A nanobody against the omega subunit of RNA polymerase

The starting design is a 125-residue nanobody that sets its CDR3 and CDR2 loops against the omega subunit of DNA-directed RNA polymerase from Campylobacterota. All structures and binding effects described here are predicted by computation, and none comes from experiment.

Target sequence: MQRMEEIAFKALNRVNNDRYLLANILFARIDELSKGAKPLVNMDVKKHKLTDIAMTEVAEGKIALSQIDQL

Starting nanobody: QVQLVESGGGSVQAGGSLRLSCAASGRDASRYNIAWFRQAPGKERENVAVISSSGGSTYYAESVKGRFTISRDNAKNTVYLQMNSLKPEDTAVYYCAARKPTPYLILAAEGYDYWGQGTQVTVSS

Backbone model:
């Protein structure tokens, strides 16, 4: 099945293949979605996994990584 | 709850510069993430830049990266957008918007709770 694999690839590209950064963003967003935050993509929380919603939000550029230099 | 007022818009020739200001007022005005959006006639509103409440995290749309700089002065509760090397394509109404902080940056307009009235930027060739 092609869609979520392609979406995950796009989301990973958006964070320059930094898997730790992607995971941190997804967990923070899933937490907010589980507390009632409105999806920023056209996906119903009753019909889609929160992980799929958050991944799609990253892939479509609705949320982003920081561009600051962190240590 | 915060009120936002944009200023600094105007007309400029291509290659010129403008500095927009977003003055925030109200309780805890410095505790918001601030974004600039713009909307050209006939187009959807698009994200331009975002700055976190501390100023430690920023994001720029690809179309403005390297030309625009977002910054904030929390003593004045003001966020700035320095726009250099302006192009006719930058012509739009520019809005600032605010939301509470998150561990990431929100780029979608739907994620912002408070909005200014907008300031016009016109870049002539």
């Amino acid at each position: 099945m092609q869609r979520m694999e392609e979406i995950a690839f796009k989301a990973l590209n958006r964070v320059n293949n930094d898997r730790y950064l992607l995971a941190n963003i997804l967990f923070a967003r899933i937490d907010e979605l589980s507390k009632g935050a409105k999806p920023l993509v056209n996906m119903d929380v009753k019909k889609h996994k929160l992980t799929d919603i958050a991944m799609t939000e990253v892939a479509e550029g609705k949320i982003a990584l920081s561009q600051i230099d962190q240590l | 709850q915060v009120q936002l007022v944009e200023s600094g818009g105007g007309s400029v020739q291509a290659g010129g510069s403008l500095r927009l200001s977003c003055a925030a007022s109200g309780r805890d005005a410095s505790r918001y993430n601030i974004a600039w959006f713009r909307q050209a006639p006939g187009k959807e509103r698009e994200n331009v830049a975002v700055i976190s409440s501390s100023g430690g995290s920023t994001y720029y749309a690809e179309s403005v990266k390297g030309r625009f700089t977002i910054s904030r002065d929390n003593a004045k509760n003001t966020v700035y957008l320095q726009m250099n090397s302006l192009k006719p394509e930058d012509t739009a109404v520019y809005y600032c918007a605010a939301r509470k902080p998150t561990p990431y940056l929100i780029l979608a307009a739907e994620g912002y709770d408070y909005w200014g009235q907008g300031t016009q930027v016109t870049v002539s060739s």

Residues are numbered sequentially along each chain, without an antibody numbering scheme. In CDR3, Leu105 forms a backbone hydrogen bond with the target's Ala64, and Leu107 and Ala108 do so with its Lys62. Ile106 and Ala108 rest on the target's Leu40. Tyr104 lies against a target helix at Ala28 and Arg29, hydrogen bonding to Glu32, with Pro103 alongside. In CDR2, Ser57 meets the target's Ile68, Thr58 pairs backbone to backbone with Gln67, and Tyr59 leans on Ala64. Each step swaps nanobody residues in the best design so far, called the reference.

The first step combines S57R, T58I and I106L, and ranks far lower than the start. No reliable binding arrangement emerges. The swaps put a long, charged side chain by the target's Ile68, remove a hydroxyl beside Gln67 and reshape the group resting on Leu40. Their separate effects are unknown.

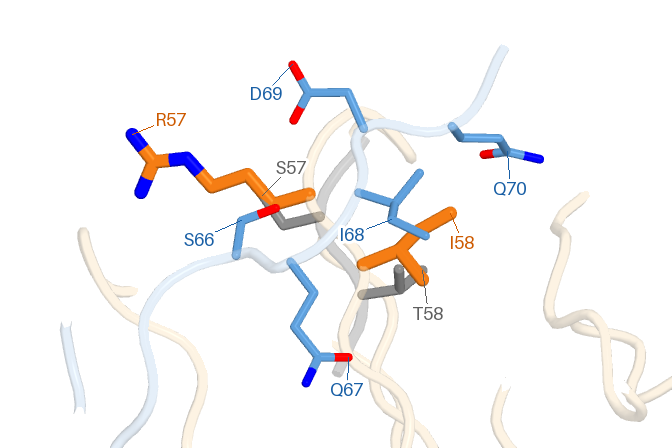
T58I and S57R near target residues Ser66 to Gln70, with old side chains gray, new ones orange and the target's residues blue. Only one of the repeated predictions is pictured each time, with dashes for its possible hydrogen bonds; only those that persist from model to model count as bonds in the text.

With S57G, L105I and L107Y, the design ranks far lower, and its placement is again uncertain. Leu107 lies along the target's loop from Gly61 to Ala64, where a bulkier, more polar tyrosine may fit poorly, but the other two swaps could also be responsible.

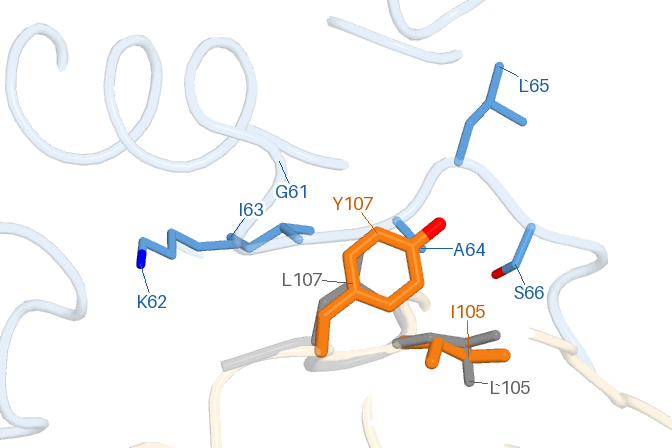
L107Y and L105I along target residues Gly61 to Ser66.

G111A, in CDR3, ranks lower. Glycine and alanine both just graze the target's Leu40, so the added methyl gains nothing, while the nanobody's Ile106 loses its hold on that leucine. Even a small side chain here seems to disturb the loop.

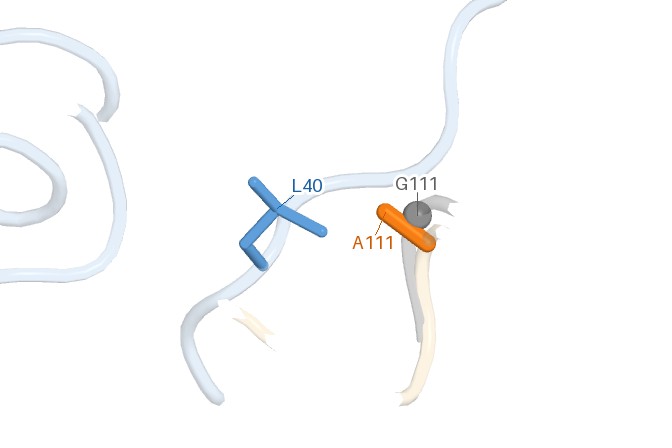
G111A beside the target's Leu40.

Y104T, L107P and A108I together rank far lower, with no dependable model of the complex. Threonine lacks the reach of the tyrosine that spans the target's Ala28, Arg29, Glu32 and Ile63. Proline has no amide hydrogen to donate where the backbone pairs with Lys62, and isoleucine adds bulk by Leu40. Any of these could account for the result.

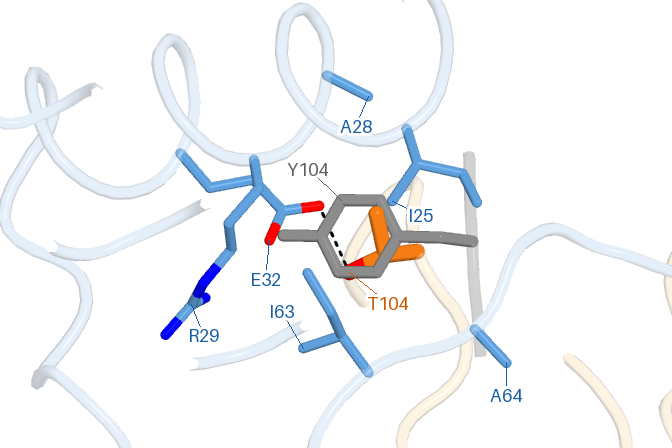
Y104T near the target's Ala28, Arg29, Glu32 and Ile63.

The next step, S57V with Y59Q and T102R, ranks lower. It removes the ring lying on the target's Ala64, puts a branched hydrocarbon by Ile68 and places a positive charge near Glu32. That charge looks complementary, but the complex is too uncertain to show any pairing or single out a cause.

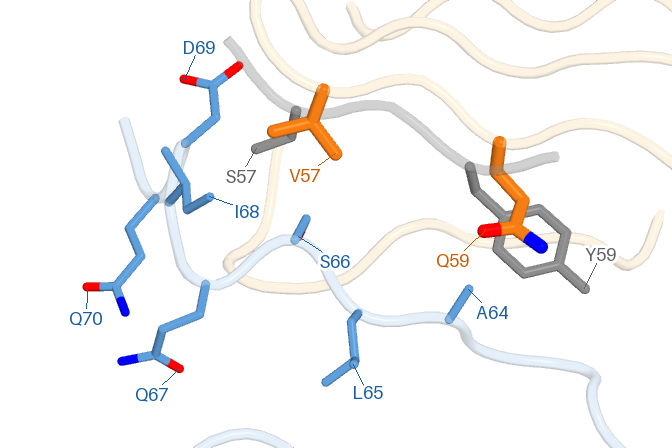
S57V and Y59Q near target residues Ala64 to Gln70.

On its own, I106D ranks far lower. Isoleucine offers a nonpolar surface to the target's Leu40, and with aspartate the nanobody finds no convincing position. The likely reason is that a carboxylate gives up water next to leucine and receives little in return.

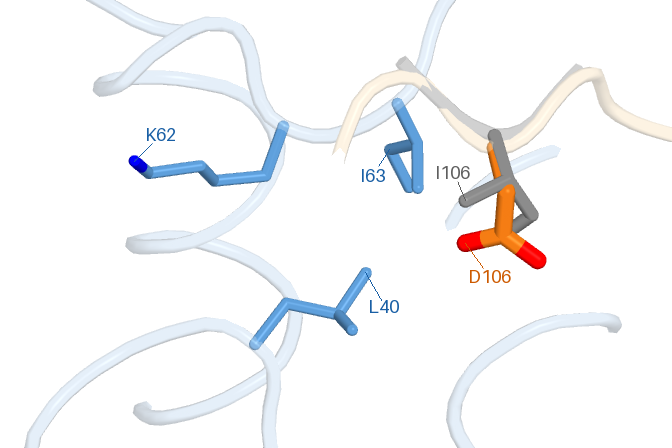
I106D near the target's Leu40, Lys62 and Ile63.

G111I ranks far lower as well. Glycine's light touch on the target's Leu40 gives way to a complex that cannot be modelled with confidence. Isoleucine would ordinarily suit a leucine neighbor, so this result, like that for alanine, suggests that space or backbone shape matters more here than hydrophobicity.

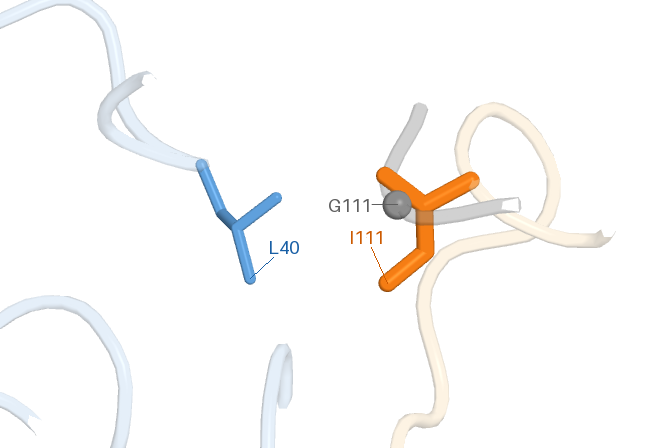
G111I beside the target's Leu40.

L105V ranks higher and becomes the reference. Valine keeps the backbone hydrogen bond to the target's Ala64 and adds a contact with Ser66. Side chains branched at the beta carbon favor an extended backbone, which may steady this pairing. The similarly branched isoleucine appeared only alongside other swaps, so its own effect remains open.

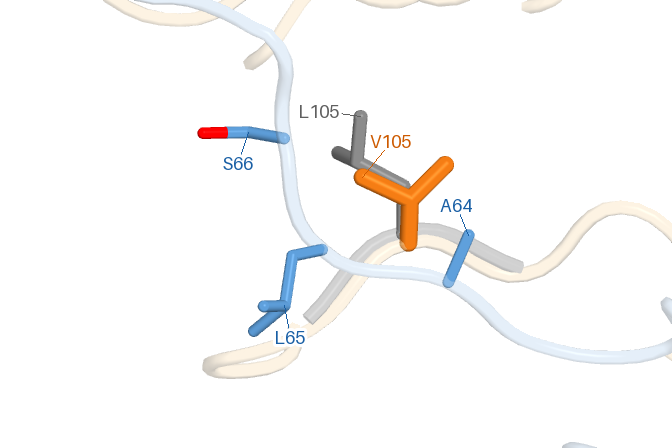
L105V against the target's Ala64, Leu65 and Ser66.

Adding S57M, T58S and I106V gives a design that ranks higher still, and all three are carried forward. In the reference, Ser57 only brushes the target's Ser66 and Ile68, whereas the longer methionine settles against Ser66. Ser58 preserves the backbone bond to Gln67. Val106 stays nonpolar but trades firm contact with Leu40 for glancing ones with Leu40, Lys62 and Ile63. The gain belongs to the set, since no swap is tested alone.

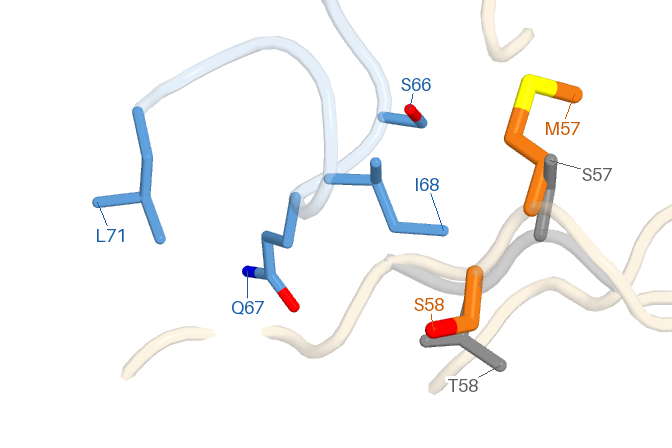
T58S and S57M near the target's Ser66, Gln67 and Ile68.

With G111E, the design ranks far lower than the new reference. Glutamate does press against the target's Leu40, and the nanobody's Val105 gains contact with Ala64. However, Ala108 loses its backbone bond to the target's Lys62, and Tyr59 and Tyr60 come away from Gln67. Accommodating a side chain at 111 again appears to cost contacts elsewhere.

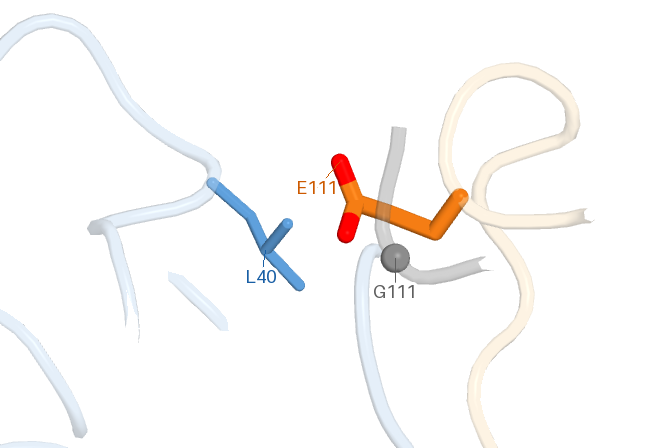
G111E beside the target's Leu40.

Y59N ranks lower. Asparagine hydrogen bonds to the backbone of the target's Leu65, and the nanobody's Ser58 gains a bond to Asp69. In exchange, the tyrosine's contact with the target's Gln67 disappears, as do those of Tyr60 with Gln67 and Tyr104 with Ile25. The broad ring is probably worth more than new polar bonds, which must compete with water.

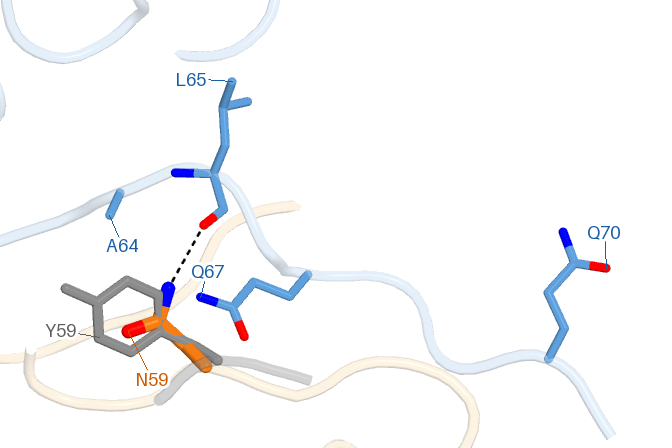
Y59N near the target's Ala64, Leu65 and Gln67.

The CDR3 swap T102G ranks far lower. Both threonine and glycine make only marginal contact with the target's Glu32, so direct contacts explain little. The nanobody's Arg99 now comes close to the target's Arg29, bringing like charges together. Threonine may help hold the loop in a shape that avoids this.

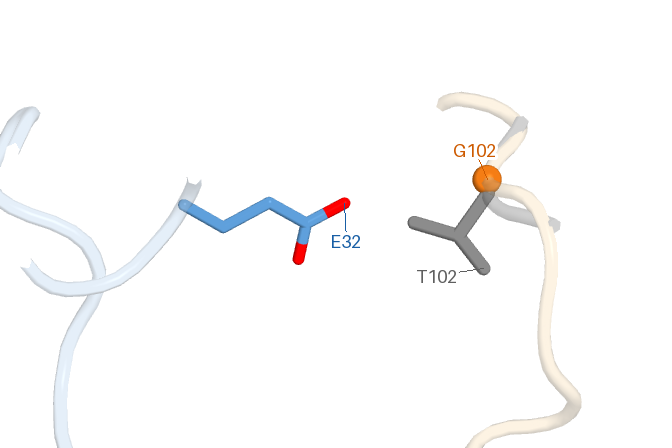
T102G beside the target's Glu32.

A step combining L107V, A108V and G111D ranks far lower and leaves the binding geometry unresolved. It adds branching at both residues whose backbones bond to the target's Lys62, and introduces a charge near Leu40. Earlier results make the loss of Gly111 a plausible cause, though the valines may contribute.

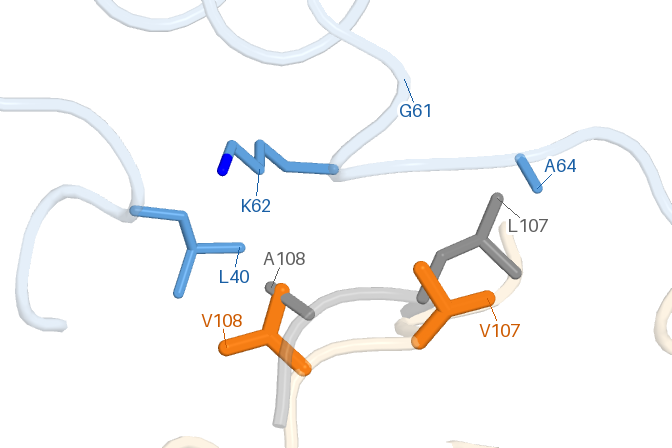
L107V and A108V near the target's Leu40, Lys62 and Ala64.

P103S ranks higher and joins the reference. Proline rests on the target's Ala28, while serine only skims Ala28 and Asp69, so the contacts do not explain the gain. Releasing the proline ring's constraint may let the backbone adjust beside the nanobody's Tyr104.

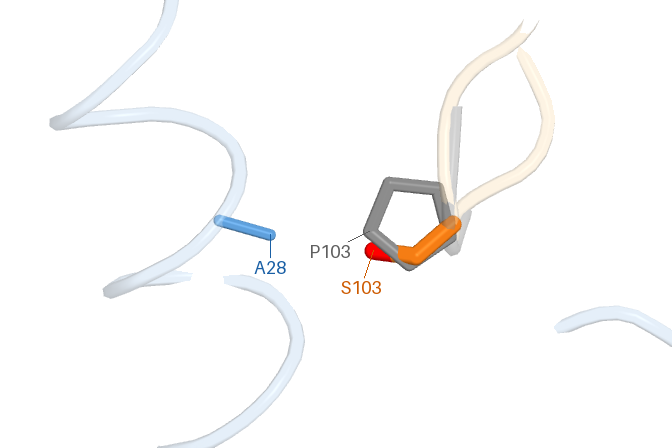
P103S beside the target's Ala28.

Together, G56N, S58G and L107F rank far lower. Phenylalanine keeps the backbone bond to the target's Lys62 and spreads over Lys62, Ile63 and Ala64, but neighboring Ala108 loses its own bond to Lys62. In CDR2, Asn56 gives up glycine's faint contact with the target's Ile68, and Gly58 no longer bonds to Gln67. The nanobody's framework Lys65 also leaves Gln67. Wider side-chain contact evidently does not offset these losses, whichever swap causes them.

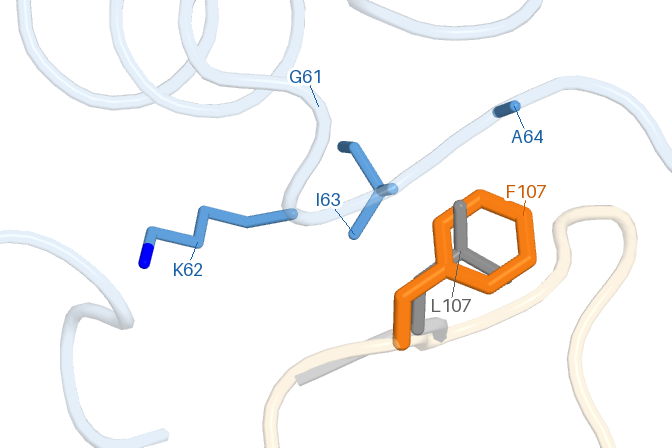
L107F along target residues Gly61 to Ala64.

The combination K100R, Y104R and L107T ranks far lower, and no trustworthy complex is obtained. In the reference, Tyr104 covers the target's Ile25, Ala28, Arg29 and Ile63 and hydrogen bonds to Arg29 and Glu32. Arginine might pair with Glu32, but it would also face Arg29 and lack the aromatic surface. Thr107 offers less nonpolar area to the target's Ala64, while K100R keeps a positive charge near Glu32. The effects cannot be separated.

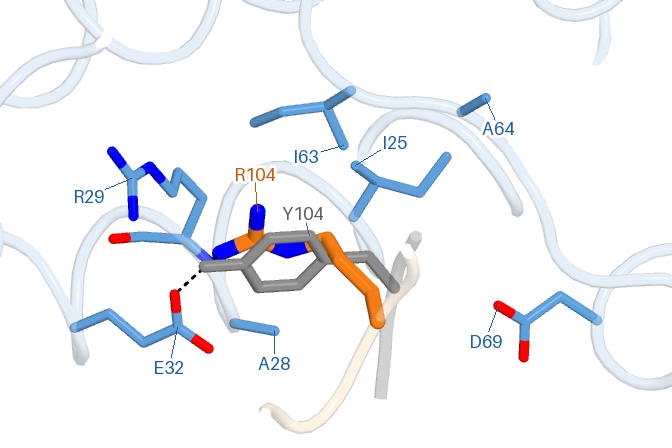
Y104R near the target's Ile25, Ala28, Arg29, Glu32 and Ile63.

The best design overall carries S57M, T58S, P103S, L105V and I106V. It ranks far higher than the start, and its interface is predicted with confidence.

Final nanobody: QVQLVESGGGSVQAGGSLRLSCAASGRDASRYNIAWFRQAPGKERENVAVISSSGGMSYYAESVKGRFTISRDNAKNTVYLQMNSLKPEDTAVYYCAARKPTSYVVLAAEGYDYWGQGTQVTVSS

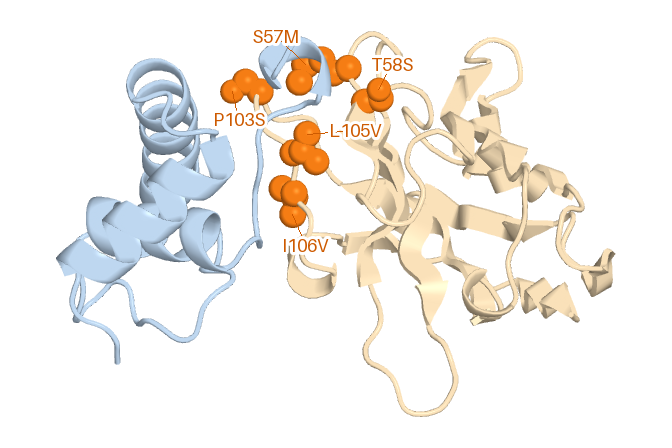
The final complex, with the target pale blue, the nanobody pale orange and side chains that differ from the start as orange spheres.

The predictions favor a binder that pairs its backbone with the target's stretch from Lys62 to Gln67: Leu107 and Ala108 with Lys62, Val105 with Ala64, and Ser58 with Gln67. Modest nonpolar side chains suit the CDR3 part of this pairing, with valine at 105, valine or isoleucine at 106, leucine at 107 and alanine at 108. At the target's helix, the favored design uses Tyr104 for both aromatic surface and hydrogen bonding, with serine preferred to proline at 103 and Arg99 forming a salt bridge to Glu32. At the other end, Met57 meets the target's Ser66, while Tyr59 and the framework's Tyr60 and Lys65 gather around Gln67.

The predictions disfavor every side chain tried in place of Gly111, aspartate at 106, glycine at 102 and asparagine at 59. Tyr104, Leu107 and Ala108 are replaced only in combinations, so the case for keeping them rests mainly on their modelled contacts. Against this target, an added contact is not expected to help when it comes at the expense of backbone pairing or the tyrosine contacts.